The surface this nanobody covers is a patch of strands and loops on a DUF4176 domain-containing protein from Bacillota. It mixes hydrophobic and aromatic side chains with charged ones. Every structure and verdict here comes from computed predictions of the interface, and no affinity has been measured.

Target sequence: MWNGLLPVGSIVMLEGGNERLMIIGNCIVKEADHSKIFDYAGCLFPTGYKDADHIYMFNREKISRVYCVGYLDDEADGWLDKMEDNLKGLRDGTIKVDL

Starting nanobody: QVQLVESGGGLVQAGGSLRLSCAASGRTLSIFAVGWFRQAPGKEREIVGAIAPLSDDTYYADSVRGRVTISRDYAQNTVYLQMNSLKPEDTAVYYCAAQGGYYGDLELDESDLNYWGQGTQVTVSS

Co-folded model of the target and the binder:
């Protein structure tokens, strides 16, 4: 079990899902409702990004299977740590979205 | 863009059953969360239920739980609302709507629904 955010490029399946998703972003806030904060944005695998209608926002507890962990190096680990901090701050109200 | 057309409405006696269809054109409906909503005369529009994109997970409002079923037909690009044990209180215009960009919540907010059908009337007589 991952103890934090999965990196971009990870391939997962959601609970009840029948399609694989590739993670393409971390720390997503719904623009229309800033109280809706998500760990991930994903697109369909292997087809990739197509448009906004094909983007799926979800949290780590919805992941039923991890098929592949994305490429990790020191820079990617630093980014994920920063995004974990941002998620915590957004969820407890200590930081504001400027994205 | 996706265009949605509801069908299957009509007059039915209390205790009866009816299946509504939400047919889509322009895009494959399976990539959208699809919700069924209804509006009775003089009342606010309310959710009846929803079906998730990419899965068969469903949500039903308490007022209809146990009496309705939502399903997809992938080959026909259609979502169905099967309604059983109909009551006069179920009389309303029924709408299907789809959410582009899914935010992981089946209790759908009307403000998130990008695509709406024009509605189909269901009338339940006593």
């Amino acid at each position: 079990m991952w103890n934090g955010l999965l990196p971009v490029g990870s391939i997962v399946m959601l609970e009840g899902g029948n399609e694989r998703l590739m993670i393409i972003g971390n720390c997503i806030v719904k623009e229309a409702d800033h109280s809706k904060i998500f760990d991930y944005a994903g697109c369909l695998f292997p087809t990739g990004y197509k448009d906004a209608d094909h983007i799926y926002m979800f949290n780590r507890e919805k992941i039923s299977r991890v098929y592949c962990v994305g490429y990790l190096d020191d820079e990617a680990d630093g980014w994920l740590d920063k995004m974990e901090d941002n998620l915590k701050g957004l969820r407890d109200g200590t930081i504001k979205v400027d994205l | 863009q996706v265009q949605l057309v509801e069908s299957g409405g009509g007059l039915v006696q209390a205790g009866g059953s009816l299946r509504l269809s939400c047919a889509a054109s322009g895009r494959t409906l399976s990539i959208f969360a699809v919700g069924w909503f209804r509006q009775a005369p003089g009342k606010e529009r309310e959710i009846v239920g929803a079906i998730a994109p990419l899965s068969d997970d469903t949500y039903y409002a308490d007022s209809v739980r146990g009496r309705v079923t939502i399903s997809r037909d992938y080959a026909q690009n259609t979502v169905y609302l099967q309604m059983n044990s109909l009551k006069p209180e179920d009389t309303a215009v029924y709408y299907c709507a789809a959410q582009g960009g899914y935010y992981g919540d089946l209790e759908l907010d009307e403000s998130d629904l990008n695509y709406w059908g024009q509605g189909t009337q269901v009338t339940v007589s006593s």

Residues are numbered sequentially along each chain, without an antibody numbering scheme. Swaps are always in the binder, and each variant is made from and compared with the incumbent, the best design so far.

Is Q99A with S111E predicted to bind the target weaker than the starting design, or stronger? Neither Gln99 nor Ser111, both in CDR3, keeps in regular contact with the target. The predictions are roughly equal. Ala99 finds no partner, and Glu111 sits near the like charge of target Asp33, with no evident net cost. The starting design stays.

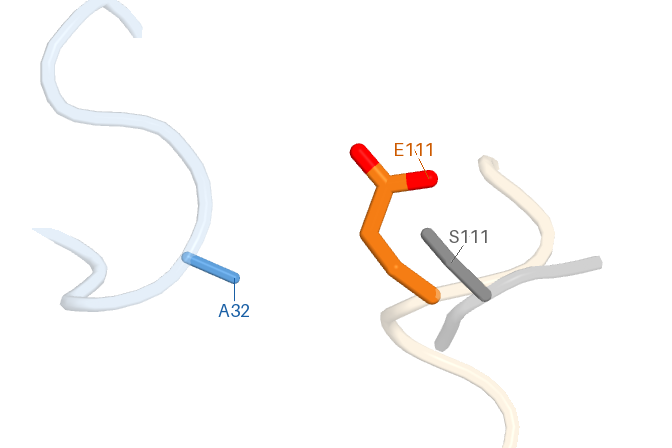
S111E is shown near target Ala32, with the old side chain gray, the new one orange and target residues blue. The close-ups each come from a single predicted structure, whose polar contacts are dashed; the description keeps to bonds found in a majority of the models.

In CDR1, Phe32 rests against target Asp53. In CDR2, Leu54 lies against target Glu19, Leu44 and Tyr56 and makes a backbone hydrogen bond with Asn18. Is a variant with F32N and L54K expected to be worse at binding? Yes, it is predicted to be worse. Its placement is uncertain. Polar side chains may serve poorly where hydrophobic ones were packed, though either swap could be responsible.

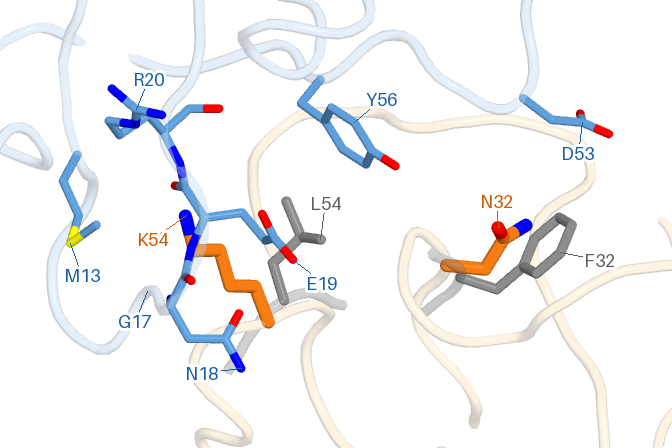
L54K and F32N are laid onto the earlier pose, near target Asn18, Glu19, Asp53 and Tyr56.

Does pairing P53L with L54Y help or harm predicted binding? These CDR2 neighbors, Pro53 and Leu54, both lean on target Tyr56. It harms, by prediction. No reliable pose emerges. Both replacements are bulkier and may crowd this spot, and losing proline may also loosen the loop.

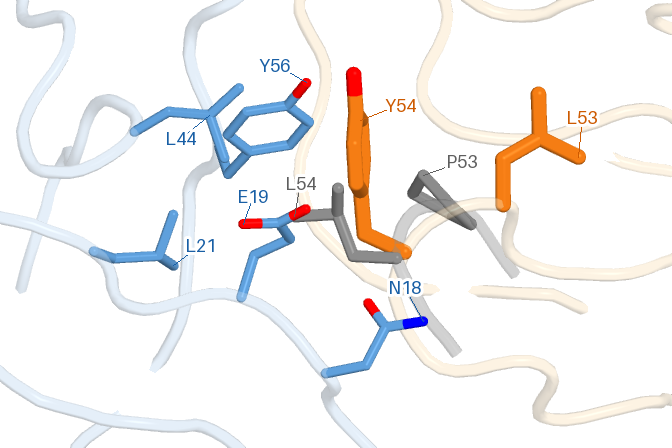
L54Y and P53L are laid onto the earlier pose, near target Glu19, Leu21, Leu44 and Tyr56.

Ser55 in CDR2 only grazes the target loop of Gly16, Gly17 and Asn18, while Gln99 has no partner. Would S55G with Q99I be expected to bind weaker, or stronger? The prediction is about the same, and the incumbent stays. The variant's pose is too uncertain to read, but neither old side chain seems to contribute much.

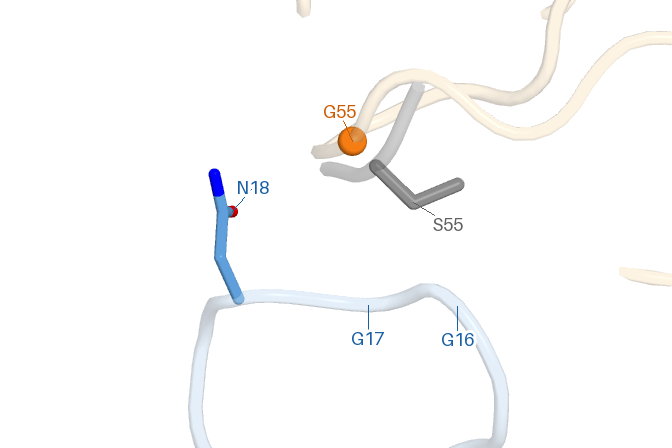
S55G is shown beside target Gly16, Gly17 and Asn18.

In CDR3, Gly100 brushes target Ala52 and Asp53. Tyr102 pairs its backbone with target Ile55 and Met57 and sets its ring against Tyr56. Is the G100S and Y102E variant modelled as a poorer binder? Yes, the prediction is poorer. It cannot be placed with confidence. Glutamate could still make the backbone bonds, so the lost ring or added charge is a plausible cause, although serine might also strain the loop.

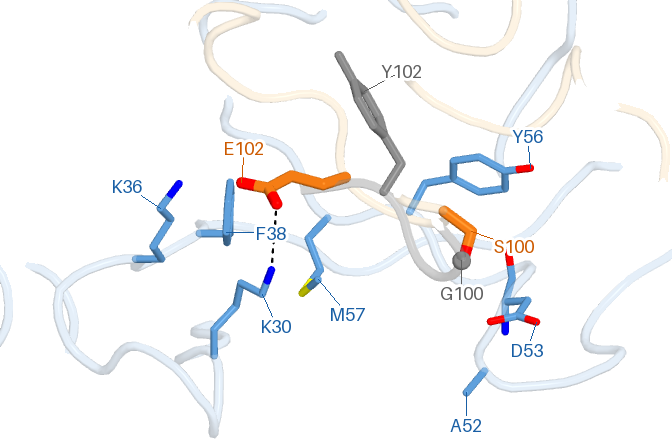
Y102E and G100S are shown with target Ala52, Asp53, Tyr56 and Met57.

Does S55D, which puts a negative charge where serine skims the target's Gly16 loop, help or harm? Neither, really, as far as the prediction goes, so it is left behind. With no dependable pose, there is no telling what the aspartate touches.

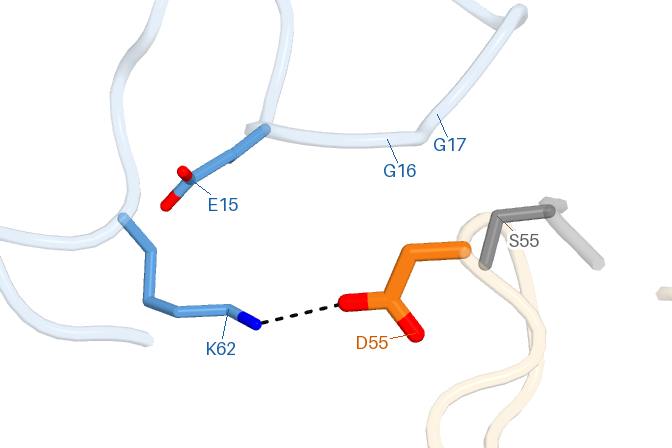
S55D is shown near target Glu15, Gly16, Gly17 and Lys62.

Is S55T with Y115N predicted to bind weaker, or stronger? Besides the lightly engaged Ser55, this replaces CDR3's Tyr115, which lies against target Asp53 and hydrogen bonds to it. The computed result is about even, and the incumbent holds. Thr55 settles against target Gly16, while Asn115 loses touch. Binder Arg27 gains a hydrogen bond to target His54, and binder Asp57 a salt bridge to target Lys62. Gains and losses may cancel.

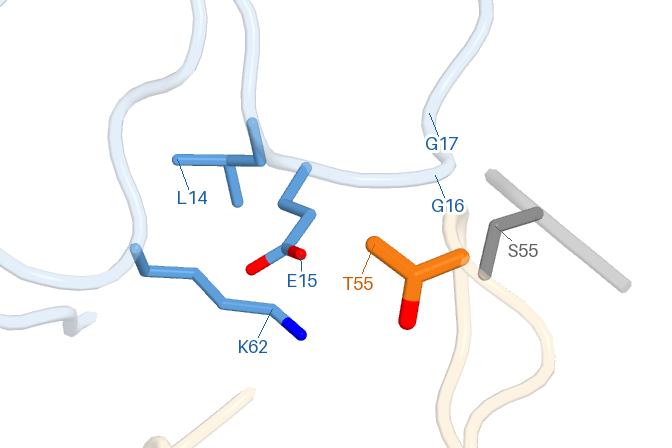
S55T is shown near target Leu14, Glu15, Gly16 and Lys62.

Gly101 in CDR3 passes lightly over target Ala52, Asp53, Ile55 and Met57, and Asp112 forms salt bridges with target Lys30 and Lys36. Is G101L with D112A predicted to be worse at binding? Yes, it is expected to be worse. The model finds no convincing placement. Leucine may be too large here, or the lysines may need their acidic partner; this variant cannot separate the two ideas.

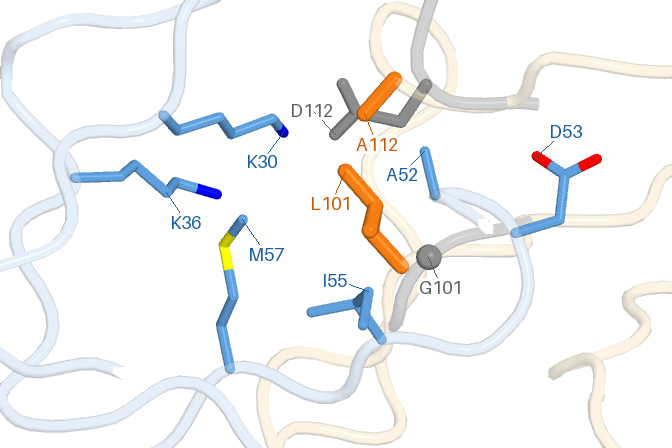
G101L and D112A are shown with target Lys30, Lys36, Asp53 and Ile55.

Does S55A help or harm, by removing the hydroxyl that sits near the target's Gly16 loop? Neither, in the model, and serine stays. Alanine makes the same glancing contact with target Gly16, Gly17 and Asn18, which suggests the hydroxyl does little in this pose.

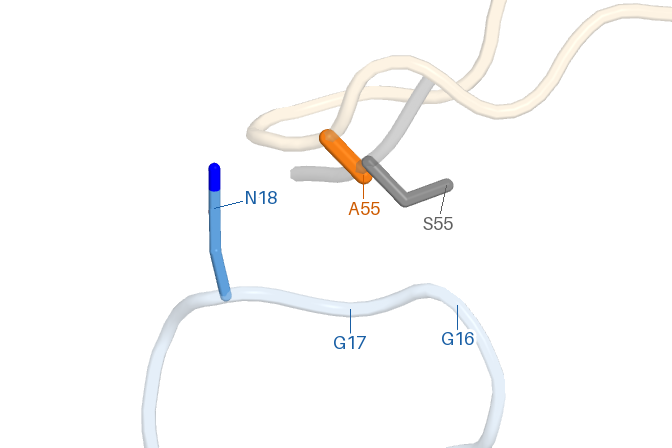
S55A is shown beside target Gly16, Gly17 and Asn18.

Would F32Y with G101P be expected to bind weaker, or stronger? Phe32 leans on target Asp53, and Gly101 skims the stretch around it. The two designs are predicted to be roughly equal, so nothing is adopted. Tyr32 now touches and hydrogen bonds to target His54, while Pro101 keeps glycine's light contacts. Binder Asn114 gains a hydrogen bond to target Asp53, but binder Ile31 leaves His54 and binder Arg27 loses its salt bridges. This looks like an even trade.

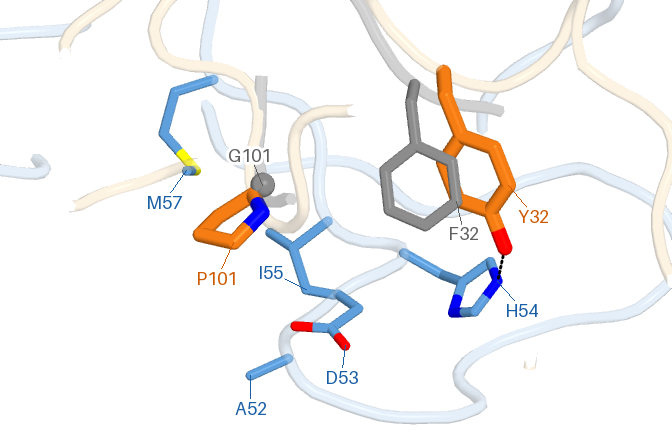
G101P and F32Y are shown with target Ala52, Asp53, His54, Ile55 and Met57.

Arg27 in CDR1 forms salt bridges with target Asp51 and Asp53, whereas Asp56 in CDR2 has no lasting contact. Is the R27Y and D56K variant expected to be worse at binding? No, it is predicted to be better, and it becomes the incumbent.

The pose shifts. Tyr27 has no partner, but Lys56 lies against target Glu15 and Gly16, binding Glu15 through both a salt bridge and a backbone hydrogen bond. Binder Leu54 reaches target Leu21, and binder Asp57 pairs with target Lys62. Meanwhile, binder Ile31, Phe32 and Asp112 let go of target His54, Asp53 and Lys30, respectively. Reversing the charge near Glu15 is an attractive explanation, though neither swap is tested alone.

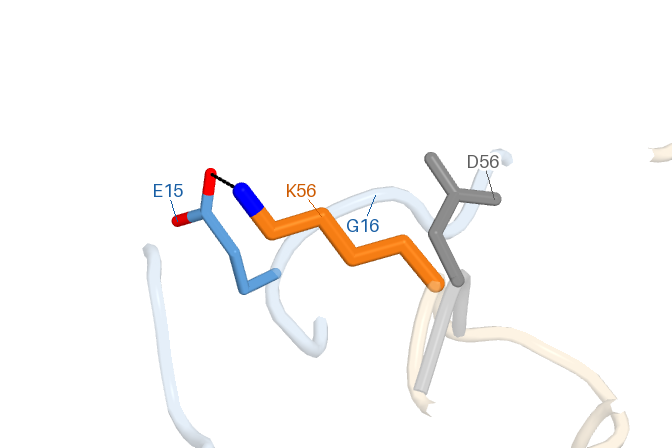
D56K is shown beside target Glu15 and Gly16, with the old binder laid onto the new pose.

Does P53V with Y103S help or harm? Pro53 rests on target Tyr56, and CDR3's Tyr103 now lies against target Lys30 and Met57 and hydrogen bonds to the backbone of Ala52. It harms predicted binding severely. No trustworthy pose remains. Serine cannot fill the space of a tyrosine, and valine lacks proline's backbone constraint, so either loss could matter.

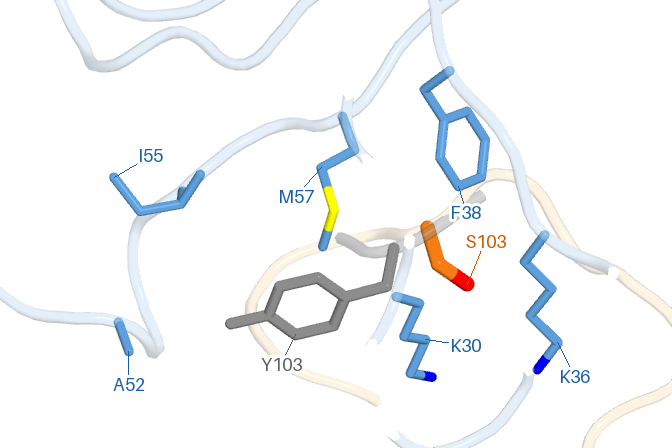
Y103S is shown with target Lys30, Ala52, Ile55 and Met57.

In the shifted pose, Ser55 touches target Leu14. Is S55M predicted to bind weaker than the incumbent, or stronger? Much stronger, by prediction, and this variant takes over. Met55 also contacts Leu14, and its long, flexible, hydrophobic side chain probably covers the leucine better. The earlier ties here involved shorter side chains and predate the shift. Binder Gly104 gains a backbone hydrogen bond to target Lys36, while binder Leu54, Asp57 and Asp105 lose their packing against target Leu44, Lys62 and Lys36, respectively.

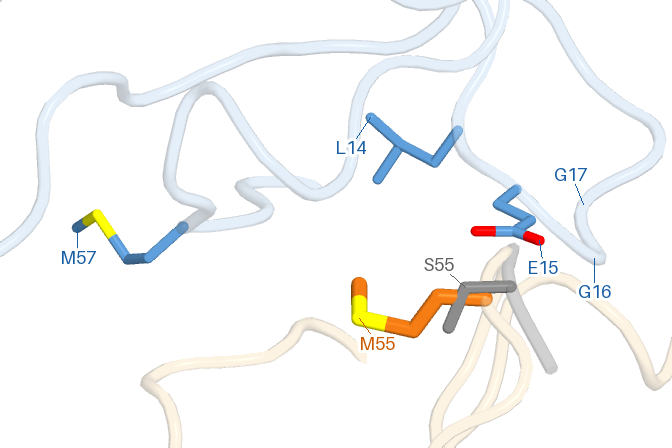
S55M is shown with target Leu14, Glu15, Gly16, Gly17 and Met57.

Is G104Q, at the CDR3 glycine whose backbone bonds to target Lys36, modelled as worse at binding? Yes, it is predicted to be far worse. The variant has no well-defined pose. As the only swap, it accounts for the drop: the loop may need a shape that glycine allows, or there may be no room for glutamine.

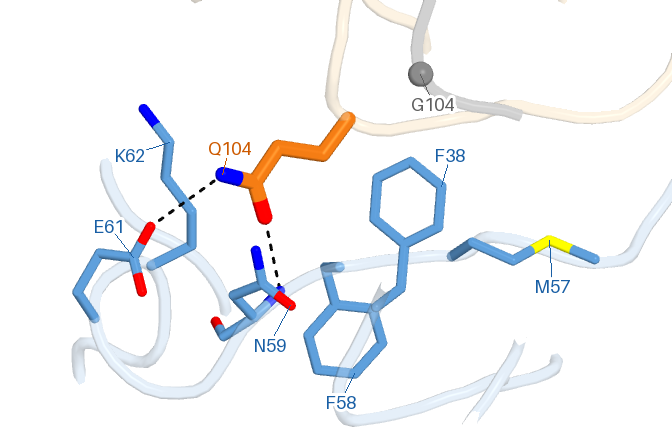
G104Q is shown near target Phe38, Met57, Phe58 and Asn59.

Ile31 in CDR1 touches target Leu44 and makes a backbone hydrogen bond with target Tyr56. Does I31W help or harm? Neither, by prediction, so isoleucine stays. Trp31 keeps those contacts, spreads onto target Glu19 and His54, and hydrogen bonds to Glu19. Binder Leu54 regains target Leu44, while binder Ser30 loses a hydrogen bond to target Asn18. The broader contact brings no apparent benefit.

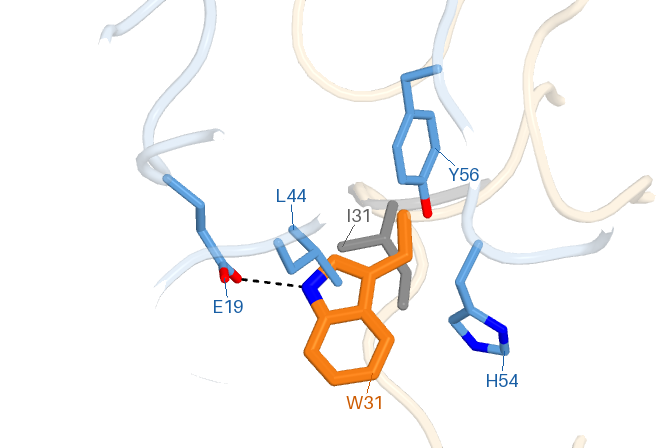
I31W is shown with target Glu19, Leu44, His54 and Tyr56.

Would L54V with Q99R be expected to bind weaker, or stronger? Leu54 sits against target Glu19, Leu21 and Tyr56, and Gln99 makes no regular contact. The variant is predicted to be stronger, and both swaps are kept. Val54 has the same partners as leucine, and Arg99 has none. Binder Ile31 gains contact with target Glu19, and binder Ser30 loses its bond to target Asn18. Valine may fit more neatly, but the contacts do not explain the gain or assign it to either swap.

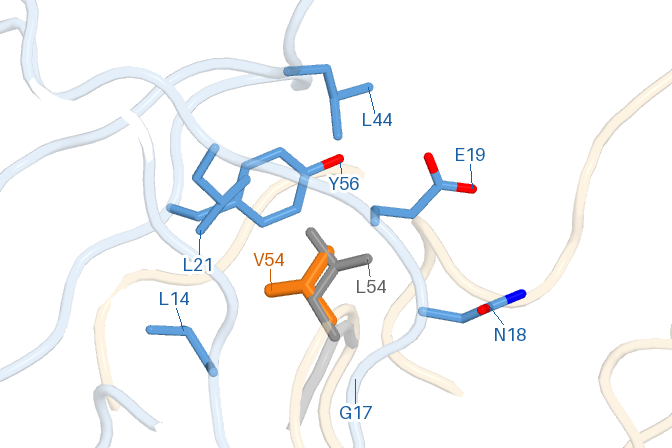
L54V is shown with target Glu19, Leu21, Leu44 and Tyr56.

That variant is the best overall, carrying R27Y, L54V, S55M, D56K and Q99R. It is predicted to bind far better than the starting design, with moderate confidence in its modelled interface.

Final nanobody: QVQLVESGGGLVQAGGSLRLSCAASGYTLSIFAVGWFRQAPGKEREIVGAIAPVMKDTYYADSVRGRVTISRDYAQNTVYLQMNSLKPEDTAVYYCAARGGYYGDLELDESDLNYWGQGTQVTVSS

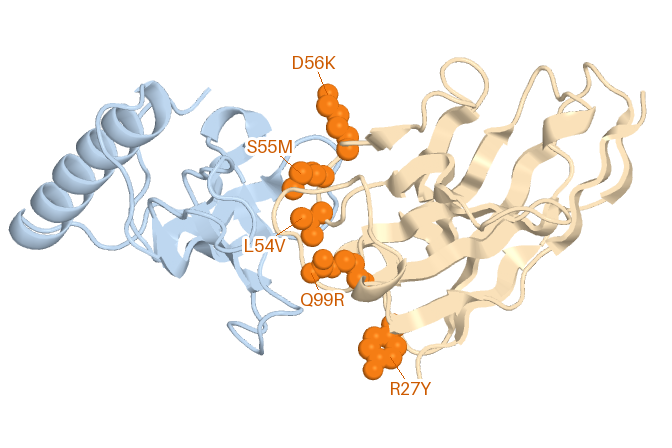
The final complex has the target in pale blue, the binder in pale orange and the side chains that differ from the start as orange spheres.

What, then, does this target want? The predictions favor a binder that surrounds target Tyr56 with Pro53, a modest hydrophobic residue at position 54 and the ring of Tyr102, whose backbone pairs with target Ile55 and Met57. Binder Ile31 covers target Glu19 and Leu44, and Tyr103 lies across target Lys30, Ile55 and Met57.

Along CDR2, they favor methionine at position 55 against target Leu14, the clearest gain from a single swap. Beside it, the best design matches charges, with Lys56 facing target Glu15 and Asp57 facing target Lys62, while framework Tyr74 lies against the target's Gly16 loop. Binder Arg27's original salt bridges appear dispensable.

Above all, the predictions favor keeping binder Gly104, where glutamine alone is very costly. On the weaker evidence of paired swaps, they also argue against replacing Pro53, putting lysine or tyrosine at position 54, stripping the rings from Tyr102 or Tyr103, or combining a bulky position 101 with the loss of Asp112.